# Substitutions in a minibinder against a 5-formyltetrahydrofolate cyclo-ligase-like protein

The target was the 5-formyltetrahydrofolate cyclo-ligase-like protein of Schistocerca.

Target sequence: MTATLKAAKNAVRRQMKSVIGALTTEEKLRQSQIVTNMQLLQRPEYKRSRRVAAYVSKADEVGTEQLIRGIIESGRACFIPRYWERESRMEMLRLRSVEELSALPSTAWGISQPSGDDAESRENALLTGGLDLIVVPGRAFTADGGRLGRGGGYYDVYLGRLRPEAGYSGPQPFTVGLAFRQQVLPHLPLDKADVPLHLVLCPPPEAGNT

Starting binder sequence: MTPEERRGNEARLERLKDRLRAYMKANPGASIDQKRAAAKDFAKEEHAKAGIVINNVTADVLFLIAMLEIVRDEQ

This is the structural model for those sequences.
Amino acid sequence: MTATLKAAKNAVRRQMKSVIGALTTEEKLRQSQIVTNMQLLQRPEYKRSRRVAAYVSKADEVGTEQLIRGIIESGRACFIPRYWERESRMEMLRLRSVEELSALPSTAWGISQPSGDDAESRENALLTGGLDLIVVPGRAFTADGGRLGRGGGYYDVYLGRLRPEAGYSGPQPFTVGLAFRQQVLPHLPLDKADVPLHLVLCPPPEAGNT
Amino acid sequence: MTPEERRGNEARLERLKDRLRAYMKANPGASIDQKRAAAKDFAKEEHAKAGIVINNVTADVLFLIAMLEIVRDEQ
């Protein structure tokens, strides 16, 4: 059963890679502006947040550069993920300026993140007061908060650390997925290890589309 | 997603599964490609009853989920 579920997840990931790869850069930018500027930034959950984690977007994700700039320029504390290869470990580390974003080194997997030594010196969100809002990437989503990631389990593990059952006593962050319209499906092949999000944002459908 | 939309999505998936089970029972020699094609047609028909148009990618994912759940339910 686990192997069958893993195969179904990977089939969806391949299909989404193809679908998103067919979008032009202009269309990705258009949809990203809708989801960030016109939707997320207008949410009360964003407006009241002071400590915000956001992913550093790859070309096949809703773009977050403008979002990150807005977070920092508004005086909010901005945190970005740093991934370790073992145990699906991820930490949310302080990004103090937009200039730091462009200077981050890239991993062999194309991820912009602080180096190991730099990561040790950065403020870690969970050690300095927690997070109000986490902007979460994904390969596919459902409108009710289902999320299929890239397969490493990083966000599922991280979000699991924030549950009271894990001994976490800090504030519960609001979780939001940002999706291209084409990434939202009526169902996904998920199990209980897949942590749902509070909100999924995507552009409205054109007439007749799902 | 509203609660009504969620219930609708679940109901359509259950009807797809029922039709696919019936198809497989009636066609025990059907290949995986034949099951996929039938399931995609069923999914499009079930959604059309609610005025919903789905594309081939959505129909493919619904086939994958329906087969996964049918196999799970039989164990």

All structures and outcomes here came from computational prediction, not from measurement.

1. Arg6→Glu reversed a charge in the binder's first helix, where the arginine had formed a salt bridge with target Asp144. The variant was predicted to bind far less tightly than the parent sequence, here the starting design. It could not be placed reliably on the target, but trading a salt bridge for two neighbouring negative charges was a likely cause. Arg6 was kept.

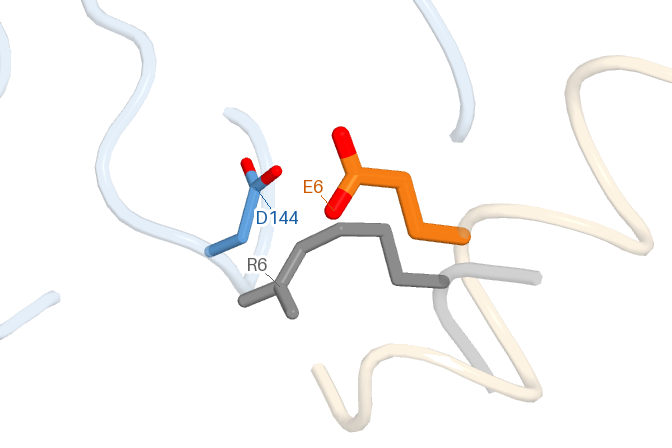
Arg6→Glu, with the old side chain in gray, the new one in orange and target Asp144 in blue. Dashes in these pictures mark polar contacts in a single prediction; the text goes by what most predictions agree on, which may be fewer bonds.

2. Leu64→Tyr altered a residue in the binder's third helix that had only grazed target Ala8 and Ala11. The substitution was of note because it impaired predicted binding. No dependable bound structure emerged. The aromatic ring may have been too bulky to lie against the target helix bearing those alanines. Leu64 stayed.

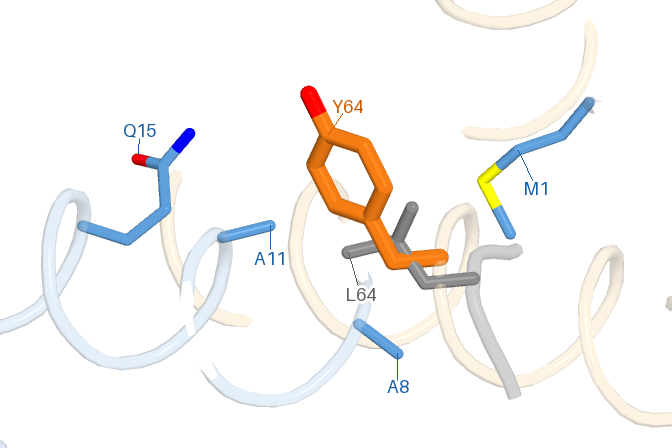
Leu64→Tyr with target Met1, Ala8, Ala11 and Gln15.

3. Ile65→Leu changed a third-helix side chain that had rested against His187, Leu188 and Pro189 in a target loop. The computed outcome for engagement of the target was a large loss, and the binder's position became uncertain. Because the two residues are hydrophobic isomers, shape was the probable cause: isoleucine branches at the β-carbon, leucine one carbon farther out. The parent sequence was unchanged.

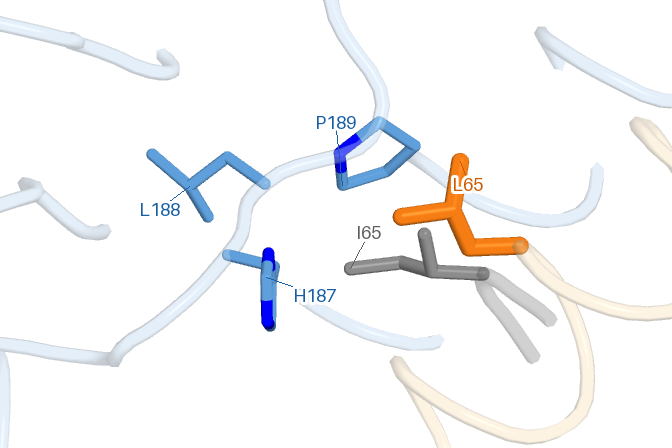
Ile65→Leu with target His187, Leu188 and Pro189.

4. Leu62→Gln put a polar amide in the third helix, where leucine had lain against target His187. The predicted effect on affinity was strongly detrimental. The complex was too uncertain for new contacts to be read. Glutamine plausibly gave the histidine ring a poorer packing surface and cost more to remove from water. Leu62 was retained.

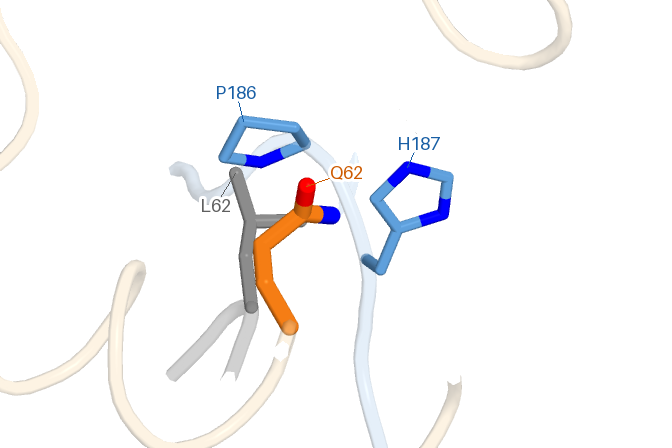
Leu62→Gln with target Pro186 and His187.

5. Val71→Glu introduced an acid late in the third helix, where valine had touched target Met1. This variant was expected to bind more tightly than the parent sequence. Glu71 made no persistent contact with the target, so the contacts did not explain the gain, although glutamate generally suits an exposed helical position better than valine does. The substitution was carried forward.

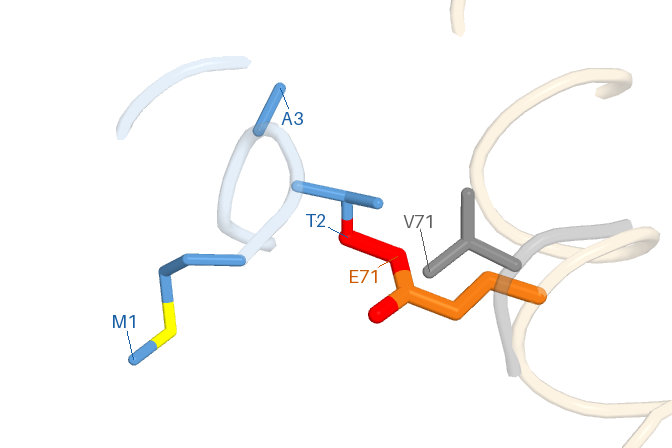
Val71→Glu with target Met1, Thr2 and Ala3.

6. Ile65→Leu was made again, now alongside Glu71, with the isoleucine still lying against target His187, Leu188 and Pro189. The step was informative because it severely impaired modelled binding in this background too. Again no reliable arrangement was found, which supported the idea that leucine's shape fitted this loop poorly. It was not kept.

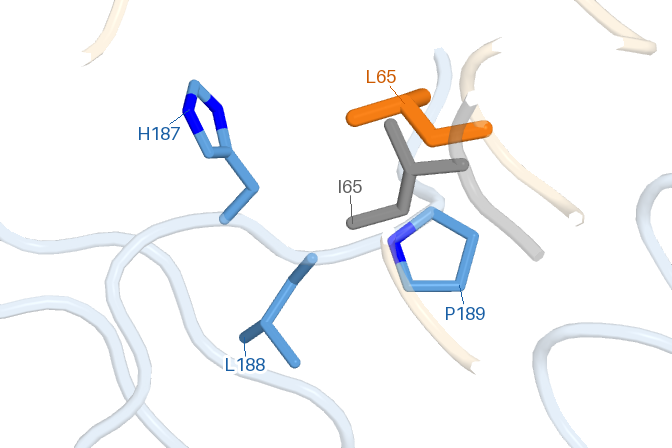
Ile65→Leu beside target His187, Leu188 and Pro189.

7. Ile65→Val shortened the same side chain, which had contacted target His187, Leu188 and Pro189, by one carbon. The predicted outcome for target engagement was a large improvement. Val65 kept those partners, and binder Leu68 gained a contact with target Pro189, while binder Met1 lost its packing against target Asp144. Taken with the leucine results, this suggested a tight site that favored β-branching and accommodated the smaller branched residue best. Val65 joined Glu71 in the parent sequence.

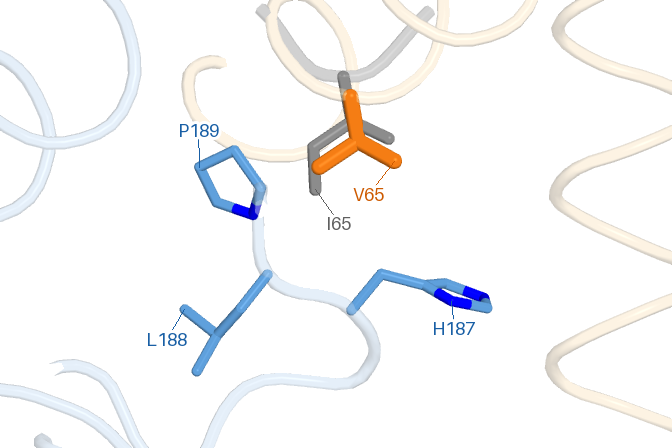
Ile65→Val with target His187, Leu188 and Pro189.

8. Ile54→His changed a binder loop residue that had made only glancing contact with target Thr210. The computed effect on affinity was strongly detrimental. His54 found no stable partner on the target, and binder Leu62 lost its contact with target Pro186. The isoleucine may have helped hold the loop and the following helix in place, since its own target contact seemed too slight to account for the loss. Ile54 stayed.

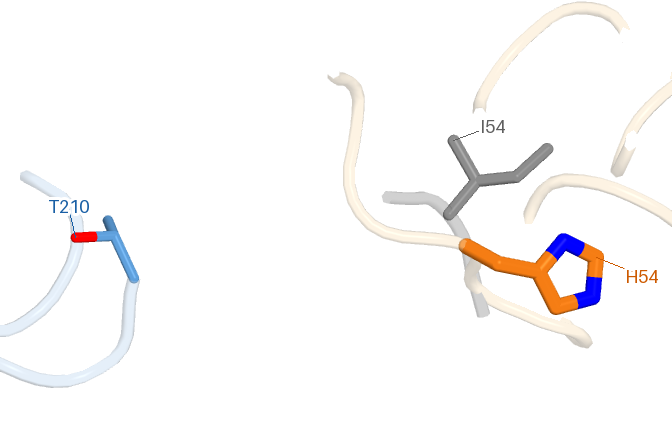
Ile54→His with target Thr210.

9. Asn55→Asp placed a charge at the next loop position, where asparagine had brushed target Asn209. The variant was predicted to bind about as well as the parent sequence. Asp55 had no lasting target contact. Elsewhere, binder Met1 and Thr58 gained packing against target Asp144 and Leu185, respectively, while binder Arg6 lost packing against Asp144. These shifts were apparently minor or offset each other, and Asn55 was kept.

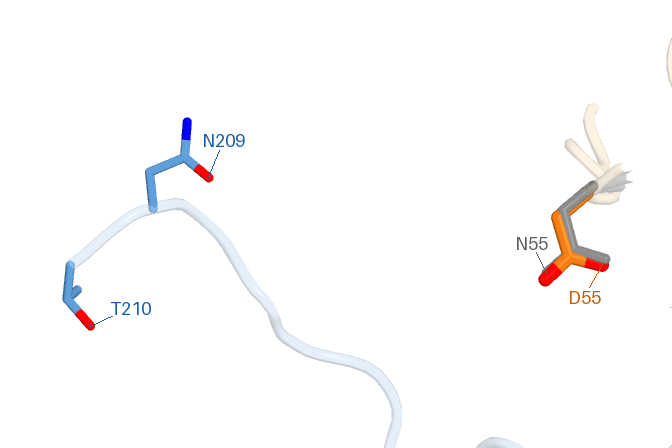
Asn55→Asp with target Asn209 and Thr210.

10. Leu68→Val shortened a third-helix residue that had touched target Thr4, Leu5 and Pro189. The substitution was of note because it improved predicted binding. Val68 remained against Thr4 and Leu5 but no longer reached Pro189. Binder Leu64 now packed against target Ala11, and binder Glu71 both rested against and hydrogen-bonded to target Thr4. The smaller side chain probably let the third helix settle closer to the target's N-terminal helix. Val68 entered the parent sequence.

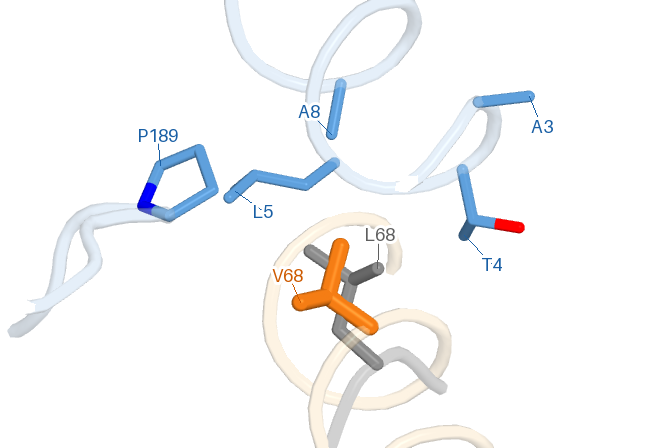
Leu68→Val with target Ala3, Thr4, Leu5, Ala8 and Pro189.

11. Val68→Asp put a carboxylate where valine had met target Thr4 and Leu5. The modelled outcome for engagement was a large loss. Asp68 touched the same residues, but binder Glu71 lost a hydrogen bond to target Thr2. Partly burying a charge beside a leucine was probably costly, and aspartate also tends to destabilize helices. Val68 was retained.

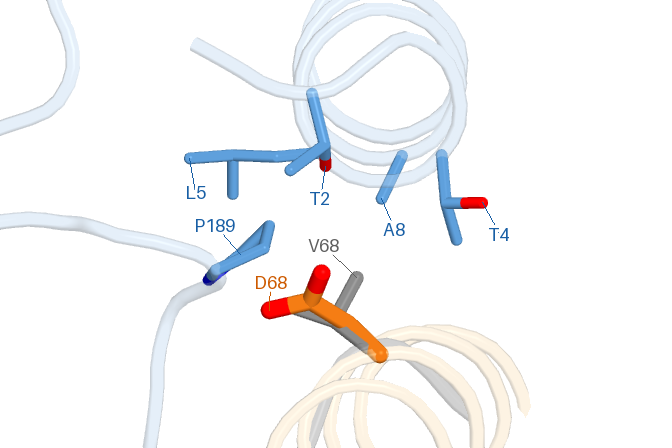
Val68→Asp with target Thr2, Thr4, Leu5, Ala8 and Pro189.

12. Val68→Met set a longer, flexible hydrophobic residue where valine had contacted target Thr4 and Leu5. The expected effect on affinity was detrimental. Met68 kept these contacts and reached target Pro189, as leucine had. However, binder Leu64 came away from target Ala8, and binder Glu71 lost its hydrogen bond to target Thr2. A long side chain here seemed to prop the helices apart at its neighbours' expense. The parent sequence stood.

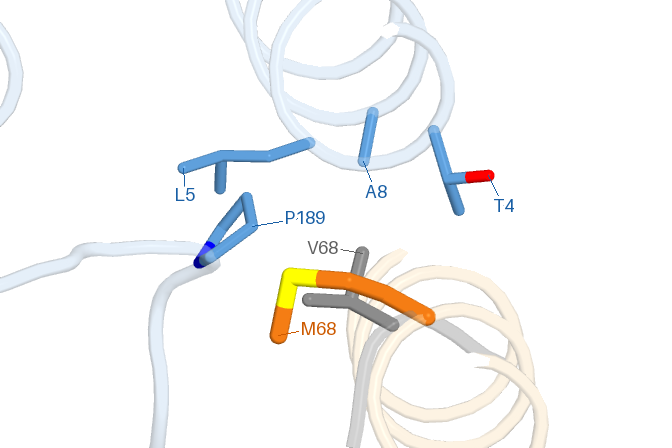
Val68→Met with target Thr4, Leu5, Ala8 and Pro189.

13. Val61→Ile added a carbon to a third-helix residue seated against target Val12 and Leu185. The variant was expected to bind about as tightly as the parent sequence. Ile61 had the same partners, suggesting that this hydrophobic patch had room for either β-branched residue and gained nothing from the extra bulk. Val61 was kept.

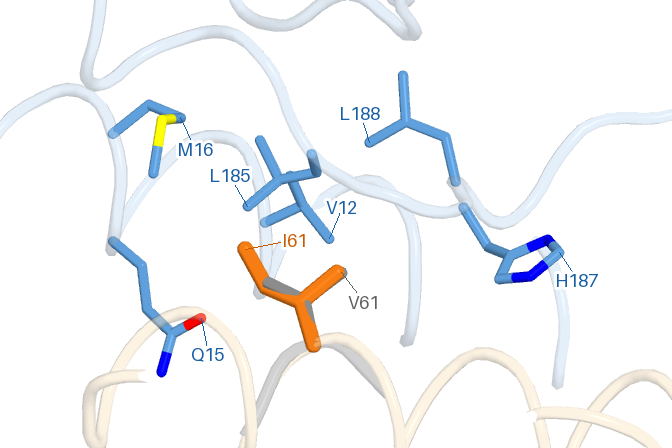
Val61→Ile with target Val12, Gln15, Met16, Leu185, His187 and Leu188.

14. Asp60→Asn removed a charge from a third-helix residue at the edge of contact with target Gln15. The step was informative because it left predicted binding essentially unmoved. Asn60 did form a hydrogen bond to Gln15, but such a bond may simply have replaced those that both amides could make with water. The substitution was not carried forward.

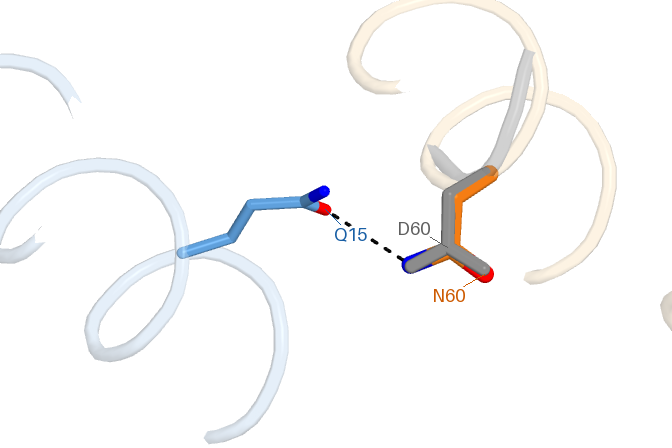
Asp60→Asn with target Gln15.

15. Val68→Gln brought a neutral polar side chain to the position where valine had lain against target Thr4 and Leu5. The computed outcome for engagement was a loss. Gln68 preserved those contacts, but binder Leu64 no longer packed against target Ala8. Hydrogen bonds from binder Glu71 to target Thr2 and from binder Arg72 to the backbone of target Leu190 also disappeared. Together with leucine, aspartate and methionine, glutamine pointed to a site that preferred a side chain both short and nonpolar. Val68 stayed.

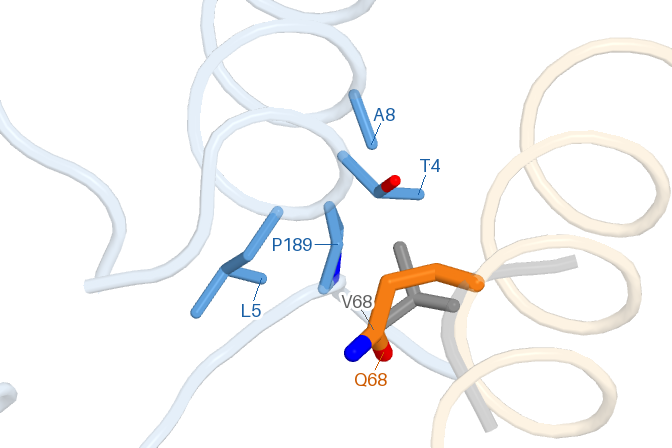
Val68→Gln with target Thr4, Leu5, Ala8 and Pro189.

16. Glu10→Arg reversed a charge in the binder's first helix, where glutamate had lightly touched target His187. No appreciable effect on affinity was predicted. Arg10 likewise only skimmed His187, so the position was probably too peripheral for its charge to matter. Glu10 was retained.

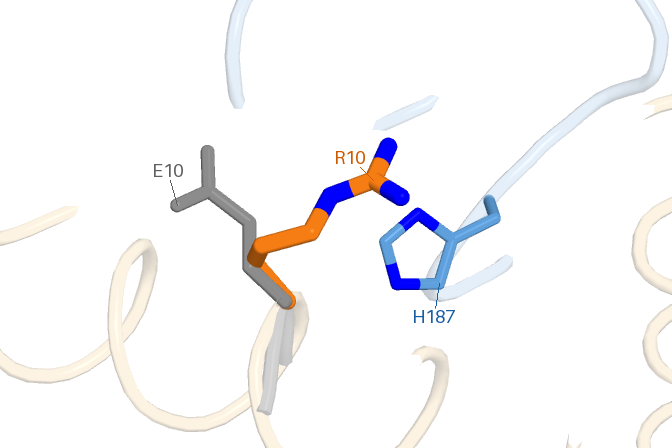
Glu10→Arg with target His187.

The best design in the series was Ile65→Val/Leu68→Val/Val71→Glu. It was predicted to bind far better than the starting design, and its interface was modelled with confidence.

Final binder sequence: MTPEERRGNEARLERLKDRLRAYMKANPGASIDQKRAAAKDFAKEEHAKAGIVINNVTADVLFLVAMVEIERDEQ

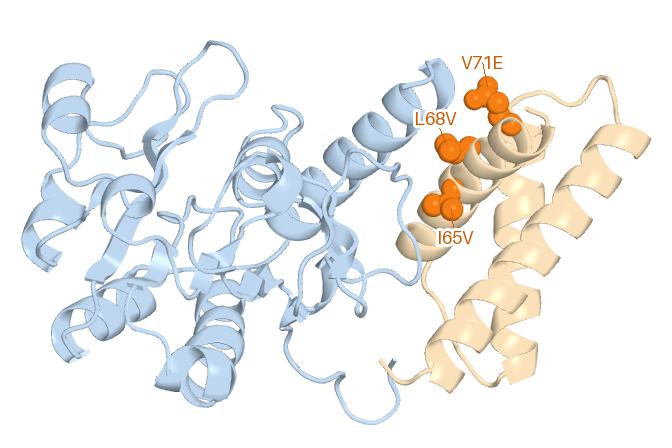
The whole final complex, with the target in pale blue, the binder in pale orange and the side chains that differ from the start as orange spheres.

For this target, the predictions favored a binder helix with a compact hydrophobic face laid against the target's N-terminal helix and its loop from Leu185 to Leu190. Binder position 65, against target His187, Leu188 and Pro189, called for a small β-branched residue, with valine well ahead of isoleucine. Position 68, against target Thr4 and Leu5, also did best with valine, while position 61 accepted valine or isoleucine against target Val12 and Leu185. Leucine was preferred to glutamine at position 62, against target Pro186 and His187, and to tyrosine at position 64, against target Ala8 and Ala11.

Around that face, the predictions favored arginine at binder position 6, paired with target Asp144, and isoleucine at loop position 54. They also favored glutamate at position 71, which in the final model hydrogen-bonded to target Thr2 and Thr4. Binder Met1, Asn9, Leu13, Val57, Thr58 and Arg72 contacted the target as well but were never varied, so their preferences remained unknown. The charge changes at peripheral binder positions 10, 55 and 60 made little predicted difference.

The predictions argued against an acid facing target Asp144, histidine at binder position 54, a polar amide at 62, a bulky ring at 64, leucine at 65, and long or polar side chains at 68, above all aspartate. At positions 65 and 68, they favored a small side chain that appeared to let neighbouring residues reach the target.